A two-helix minibinder for a MazG domain protein from Nitrosomonas

The target is a Nitrosomonas protein containing a MazG nucleotide pyrophosphohydrolase domain, and the sequence used may be only part of it. The site is largely helical, with nonpolar side chains among charged ones, and includes a small region of strand and loop.

Target sequence: MKNLIPRVIQWAEESNLVNPADIQPESLMMIYKFGKLTEVILQGRNSCSEIGDCLINLIIICRMGNISLAECIDYPLNDKDERLKDPQYMIGLILSSLGKVCKNVGLGKDFKKEVCYLFIYLTIIATLHNSSLLECLDVSFKKLQNKKIIRFNGILLEETHEDYPAALAMMKGNKKMKKIPKKT

Starting binder, 72 residues: MSLREKFKKEVKEFVKAAEKNLKELQKDARELLESGGDEELKKKYKKKLKELLDALEKEAEKITEKWREIYG

Predicted structure:
Amino acid sequence: MKNLIPRVIQWAEESNLVNPADIQPESLMMIYKFGKLTEVILQGRNSCSEIGDCLINLIIICRMGNISLAECIDYPLNDKDERLKDPQYMIGLILSSLGKVCKNVGLGKDFKKEVCYLFIYLTIIATLHNSSLLECLDVSFKKLQNKKIIRFNGILLEETHEDYPAALAMMKGNKKMKKIPKKT
Amino acid sequence: MSLREKFKKEVKEFVKAAEKNLKELQKDARELLESGGDEELKKKYKKKLKELLDALEKEAEKITEKWREIYG
Repeated sequence: MKNLIPRVIQWAEESNLVNPADIQPESLMMIYKFGKLTEVILQGRNSCSEIGDCLINLIIICRMGNISLAECIDYPLNDKDERLKDPQYMIGLILSSLGKVCKNVGLGKDFKKEVCYLFIYLTIIATLHNSSLLECLDVSFKKLQNKKIIRFNGILLEETHEDYPAALAMMKGNKKMKKIPKKT
Repeated sequence: MSLREKFKKEVKEFVKAAEKNLKELQKDARELLESGGDEELKKKYKKKLKELLDALEKEAEKITEKWREIYG
């Protein structure tokens, strides 16, 4: 797990995942990933994999928004709140912060504070599972690190996807492609 | 149905709505790709994406209000 966060950042940059122009579709992906996390929490299951998925998404969003990960990790927390020991209580906090990120992204406003809170909530939930953010991140990144993935208009395409060659060509600066022929 | 059961149901519906919105976005992105990046389709795509995010924001706020009823 040494250098794991820098490796995730490098993978995201090489995959063209951190373009600020993609912040809105990435925010939709964020909502979905956190939604899956809340569903697992309600089921009472271990959510380390879902935490890792959310964390990869947040790292990407921080790079898109030029937000310091170090500042998010050190953000102040009221650790005397006994409700933070209840994973289902955490769902409300997560949804509140997600709504604010969506609002601020849609208005072109700063969303750093809300992203920092989401990192804190993931840390609390990982700790309730006797785990850590880095352990959860490692679980999720192992599934991705050897895949060639690109983003086209907010959609993640693996190398095996039939649209991957055309999307890759458009990303490489082919100014205009009239119509990509369907497979014959 | 108890307040907690209603809350759980709304969370599940929120996840389904987000998944449906991602699938719709995938379909629209494919249309844009097939057009070779047509500027009118790109504008329509960006407008729809903003509308989907606004709708999910409102759903998150609604669920948060029910959560406050449960936890005070």

All structures and binding effects described here, however reasonable, come from computation and not from measurement.

The binder's first helix runs from target Leu42 and Ile91, past Ile31 and Tyr32, to Phe152, Asn153 and Ile155. Its second helix returns over target Gln24 and Leu95 to Tyr89. Mutations always refer to the binder, and each variant is made from, and compared with, the best design so far.

The first variant combines p.Phe14Val and p.Glu34Lys in the first helix. Phe14 lies against target Ile31 and Leu95, while Glu34 has no lasting contact. The variant is a poorer predicted binder, with no reliable placement on the target. Loss of the ring from a nonpolar patch is the likelier cause, though the charge reversal may contribute.

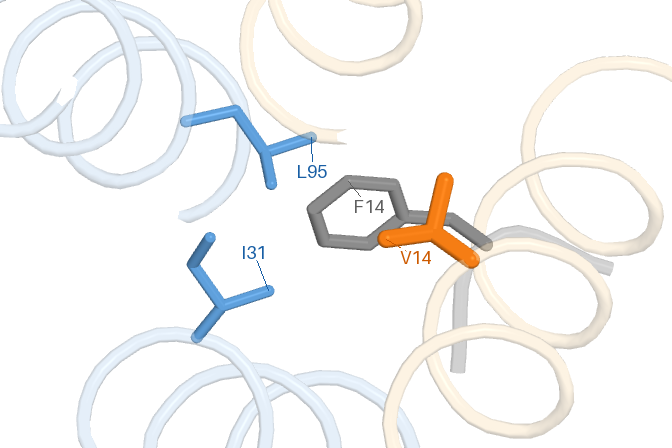
Binder p.Phe14Val beside target Ile31 and Leu95, with the old side chain gray, the new one orange and target residues blue. In every panel, a dashed line is a polar contact in that particular model; the text follows the consensus of the predictions, so the two can differ.

In the second helix, p.Leu53Ile alters a residue touching target Gln24 and Leu28. Predicted binding is essentially unchanged, and leucine stays. Isoleucine keeps both contacts and adds target Cys102, suggesting that either shape fits.

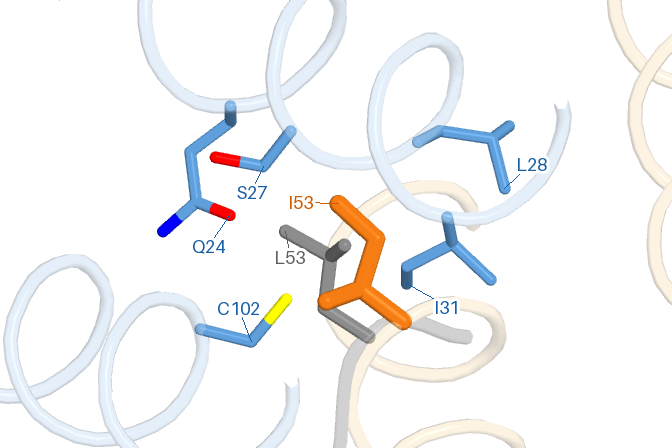
Binder p.Leu53Ile with target Gln24, Leu28 and Cys102.

The next variant carries p.Phe7His, p.Val15Arg, p.Glu57Phe and p.Tyr71Phe. On the target, Phe7 meets Ile91, Val15 meets Gly35 and Glu39, Glu57 meets Gly99 and Lys103, and Tyr71 touches Tyr89 and hydrogen-bonds to Asp86. The calculation disfavors the set and finds no dependable binding arrangement. Arginine may be too bulky so near the target helix, but the four effects cannot be separated.

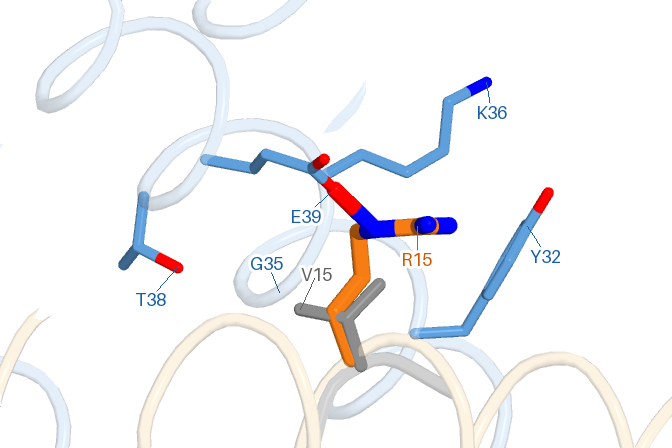
Binder p.Val15Arg with target Gly35, Lys36 and Glu39.

Late in the first helix, p.Ala29Asn and p.Leu33Ile replace an alanine touching target Asn153 and a leucine touching target Phe152 and Met170. This variant is predicted to bind much more tightly, and both mutations are kept. Asn29 hydrogen-bonds to target Asn153 and the backbone of Phe152, and rests on Ile155. Ile33 retains the leucine's partners and adds target Asp163 and Ala166. The amide plausibly satisfies exposed polar groups of the strand and loop, although better packing by Ile33 could matter too.

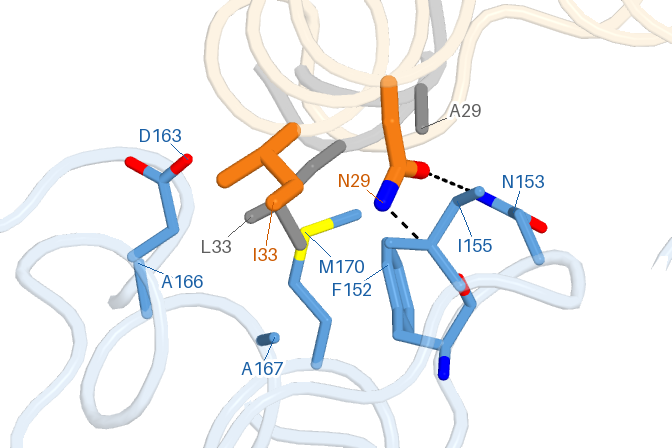
Binder p.Ala29Asn and p.Leu33Ile with target Phe152, Asn153, Ile155 and Met170.

Next come p.Val15Ala and p.Gln26Ile. Val15 sits against target Gly35 and Glu39, whereas Gln26 now only grazes target Ile155. The pair is strongly favored by the calculation and is carried forward. Ala15 keeps the same partners, Ile26 settles on Ile155, and binder Ala18 gains target Ile31. A smaller residue may let the helices fit together more easily while isoleucine supplies a nonpolar partner for the strand.

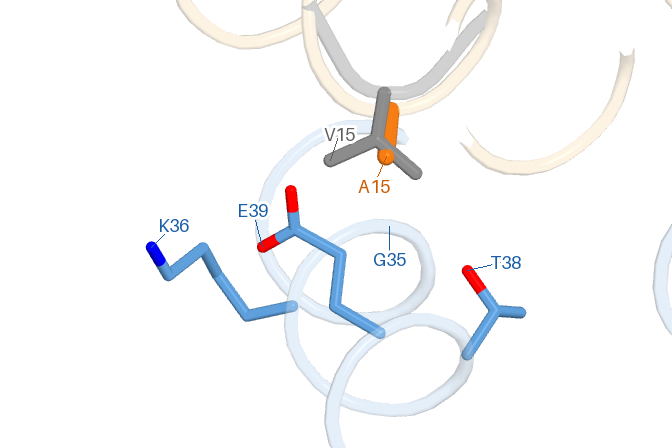
Binder p.Val15Ala with target Gly35 and Glu39.

The mutations p.Lys12Arg and p.Leu25Ala change a lysine touching target Leu42 and a leucine spanning target Leu28 and Ile155. The result is a much poorer predicted binder. Arg12 finds no stable partner, Ala25 scarcely reaches either of the leucine's, and binder Leu49 loses target Gln24 and Leu28. Shortening the leucine probably leaves a gap, though the arginine may share the blame.

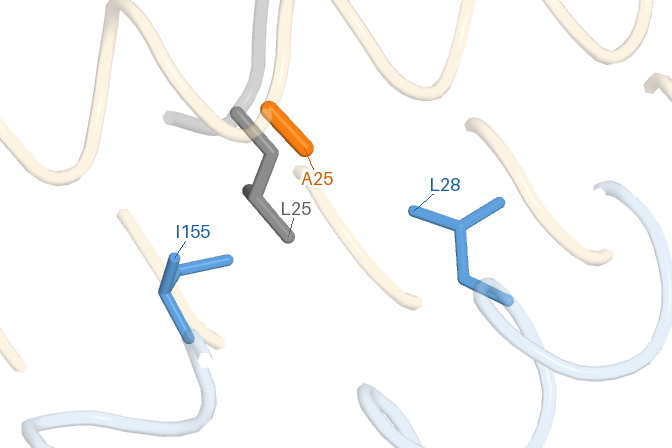
Binder p.Leu25Ala with target Leu28 and Ile155.

Another variant pairs p.Asn29Met with p.Arg30Phe. Asn29 hydrogen-bonds to target Phe152 and Asn153, and Arg30 forms salt bridges with target Glu162 and Asp163. It is predicted to bind far more weakly. The binder shifts, with Met29 touching only target Ile155 and Phe30 only Asp163. The likely explanation is that neither nonpolar side chain can replace the lost polar bonds.

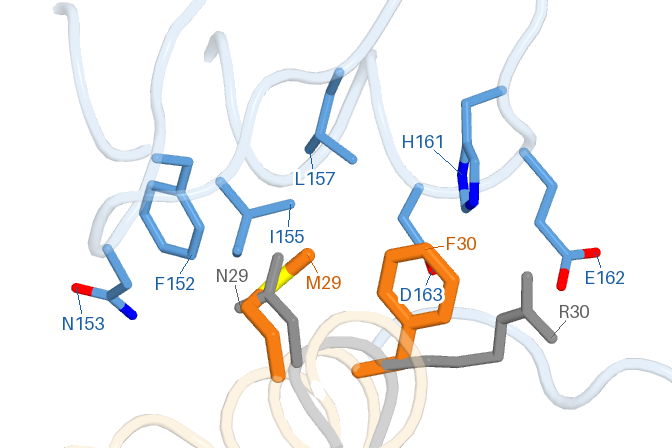
Binder p.Asn29Met and p.Arg30Phe with target Phe152, Asn153, Glu162 and Asp163.

The set p.Phe14Tyr, p.Ala18Arg, p.Arg30Ser and p.Leu49Ile involves both helices. Phe14 and Ala18 share target Ile31, Arg30 pairs with the two acidic residues, and Leu49 contacts target Gln24, Pro25 and Leu28. The calculation strongly disfavors this variant and cannot place it with confidence. Polar bulk beside Ile31 and the removal of salt bridges are both possible causes.

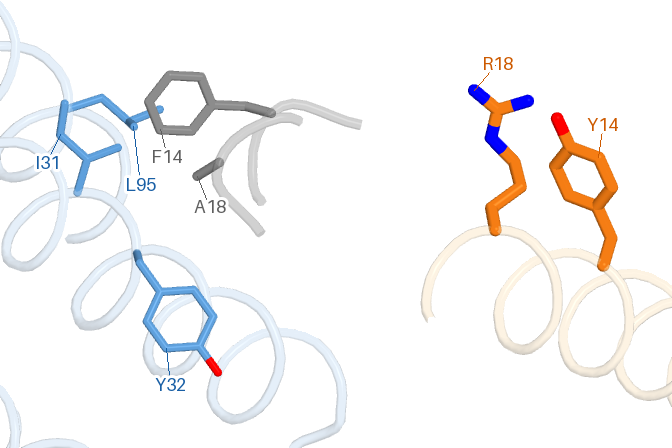
Binder p.Phe14Tyr and p.Ala18Arg, overlaid on the earlier design's pose, with target Ile31, Tyr32 and Leu95.

On its own, p.Ile26Val removes one carbon from the side chain resting on target Ile155. The variant is predicted to bind much more weakly, and its position on the target becomes uncertain. Valine may lack the necessary reach, but since earlier designs dock with glutamine here, this contact does not fully explain so large an effect.

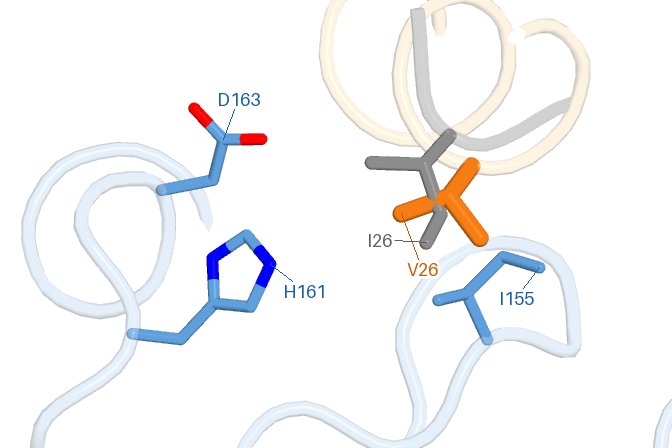
Binder p.Ile26Val, overlaid on the earlier design's pose, with target Ile155, His161 and Asp163.

Near the amino terminus, p.Lys8Ile and p.Val11Phe alter two neighbors of target Leu42; Lys8 also touches target Gln88, and Val11 target Ile91. This is a far poorer predicted binder. Ile8 keeps the lysine's partners, while Phe11 leaves Leu42 and lies against target Thr38, Ile91 and Leu95. Some contacts appear elsewhere, but binder Phe7, Ala15 and Leu25 lose target Gln88, Glu39 and Ile155, respectively. The ring may disturb the seating of the first helix, although it is not tested alone.

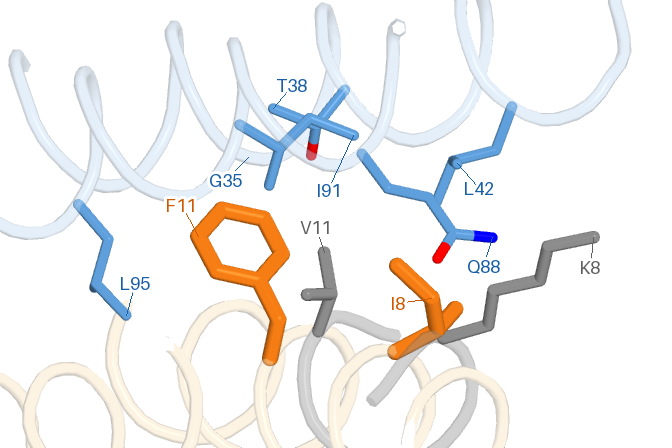
Binder p.Lys8Ile and p.Val11Phe with target Thr38, Leu42, Gln88 and Ile91.

Midway along the first helix, p.Leu22Phe replaces a leucine lying on target Met29 and Tyr32. It is heavily disfavored by the calculation. No trustworthy complex emerges, perhaps because a rigid ring cannot fit the space that leucine occupies.

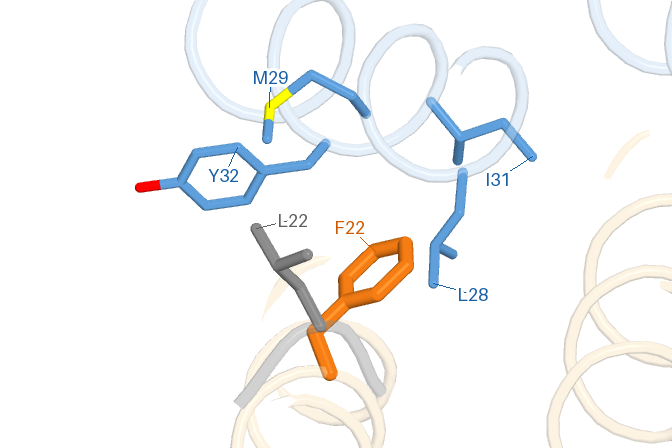
Binder p.Leu22Phe, overlaid on the earlier design's pose, with target Leu28, Met29 and Tyr32.

In the second helix, p.Ala60Ile changes a residue in marginal contact with target Leu95 and Gly99. The variant is predicted to bind more tightly and becomes the best design so far. Ile60 covers target Leu95, Leu98 and Gly99, and binder Thr64 gains Leu95. The larger side chain probably fills a nonpolar hollow over the glycine.

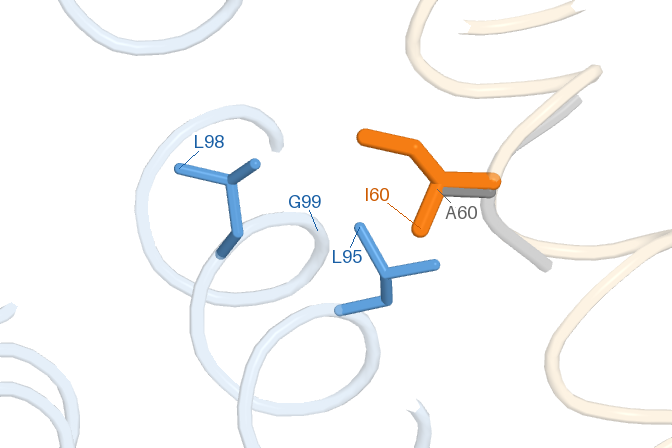
Binder p.Ala60Ile with target Leu95, Leu98 and Gly99.

The pair p.Ala18Val and p.Leu25Phe enlarges an alanine on target Ile31 and a leucine on target Leu28 and Ile155. The calculation shows no clear preference, and neither is kept. Val18 adds target Tyr32 and Phe25 adds target Pro25, but binder Phe14 loses target Leu95, and binder Tyr45 loses its hydrogen bond to the backbone of target Asn153. Gains and losses appear to cancel.

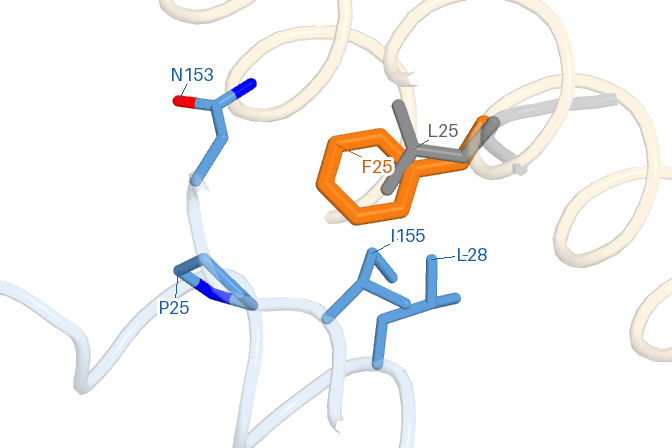
Binder p.Leu25Phe with target Pro25, Leu28, Asn153 and Ile155.

A further variant combines p.Lys8Asp, p.Lys12Leu, p.Arg30His and p.Tyr71Phe. On the target, Lys8 touches Leu42 and Gln88, Lys12 only brushes Glu39 and Leu42, Arg30 pairs with Glu162 and Asp163, and Tyr71 hydrogen-bonds to Asp86. It is a better predicted binder, and all four mutations are retained. Asp8 hydrogen-bonds to target Gln88, Leu12 lies against Glu39 and Leu42, and His30 trades the salt bridges for a hydrogen bond to Asp163. Phe71, lacking the hydroxyl, contacts target Asp86, Gln88 and Tyr89. The new interactions seem to outweigh those surrendered, but no single mutation can be credited.

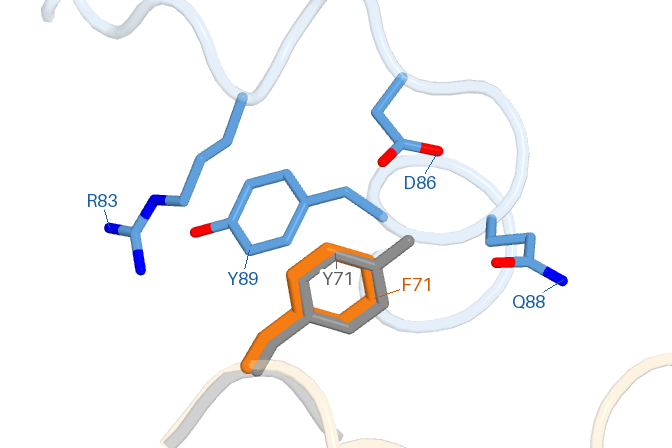
Binder p.Tyr71Phe with target Asp86, Gln88 and Tyr89.

With p.Thr64Val, a methyl replaces a hydroxyl on a residue touching target Leu95 and Ser96. Predicted binding stays about level, so threonine remains. Valine makes the same contacts, which suggests that shape matters more here than polarity.

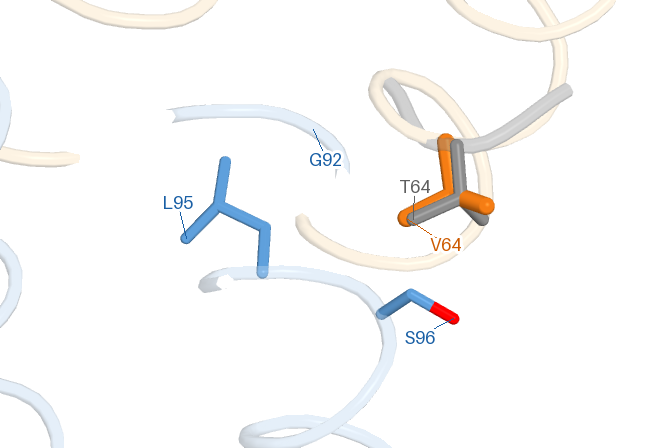
Binder p.Thr64Val with target Gly92, Leu95 and Ser96.

The mutations p.Asp8Met and p.His30Tyr replace the residues hydrogen-bonded to target Gln88 and Asp163. This variant is predicted to bind more weakly. Met8 touches only target Leu42, Tyr30 hardly meets Asp163, and the backbone hydrogen bond between binder Arg4 and target Gln88 disappears. Lost polar bonds at both ends of the first helix are the probable cause.

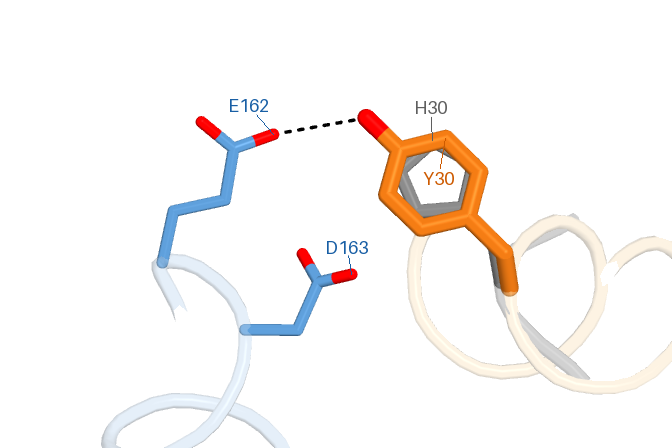
Binder p.His30Tyr with target Glu162 and Asp163.

The best design overall, a far better predicted binder than the start and with a confidently modelled interface, carries p.Lys8Asp, p.Lys12Leu, p.Val15Ala, p.Gln26Ile, p.Ala29Asn, p.Arg30His, p.Leu33Ile, p.Ala60Ile and p.Tyr71Phe.

Final sequence: MSLREKFDKEVLEFAKAAEKNLKELIKDNHELIESGGDEELKKKYKKKLKELLDALEKEIEKITEKWREIFG

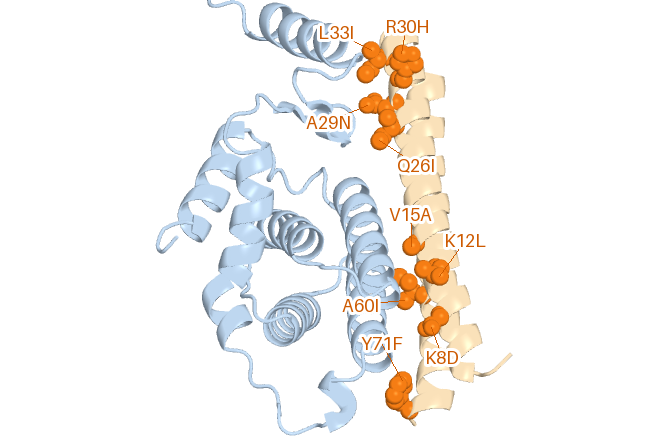
The final complex, with the target pale blue, the binder pale orange and side chains that differ from the start as orange spheres.

Against this target, the predictions favor a closely fitted nonpolar core: binder Phe14 on target Ile31 and Leu95, Leu22 on target Met29 and Tyr32, Leu25 and Ile26 on target Ile155, and Ile60 over target Gly99. Single mutations support the choices at binder positions 22, 26 and 60. Combined mutations point to a small residue at 15, isoleucine at 33, and hydrogen-bonding side chains at 8, 29 and 30, facing target Gln88, Phe152 and Asn153, and Asp163. Binder positions 53 and 64 tolerate conservative changes. The calculation disfavors phenylalanine at 22 and valine at 26 and, less certainly, shrinking 14 or 25, placing large residues at 11, 15 or 18, or giving up the polar bonds at either end of the first helix.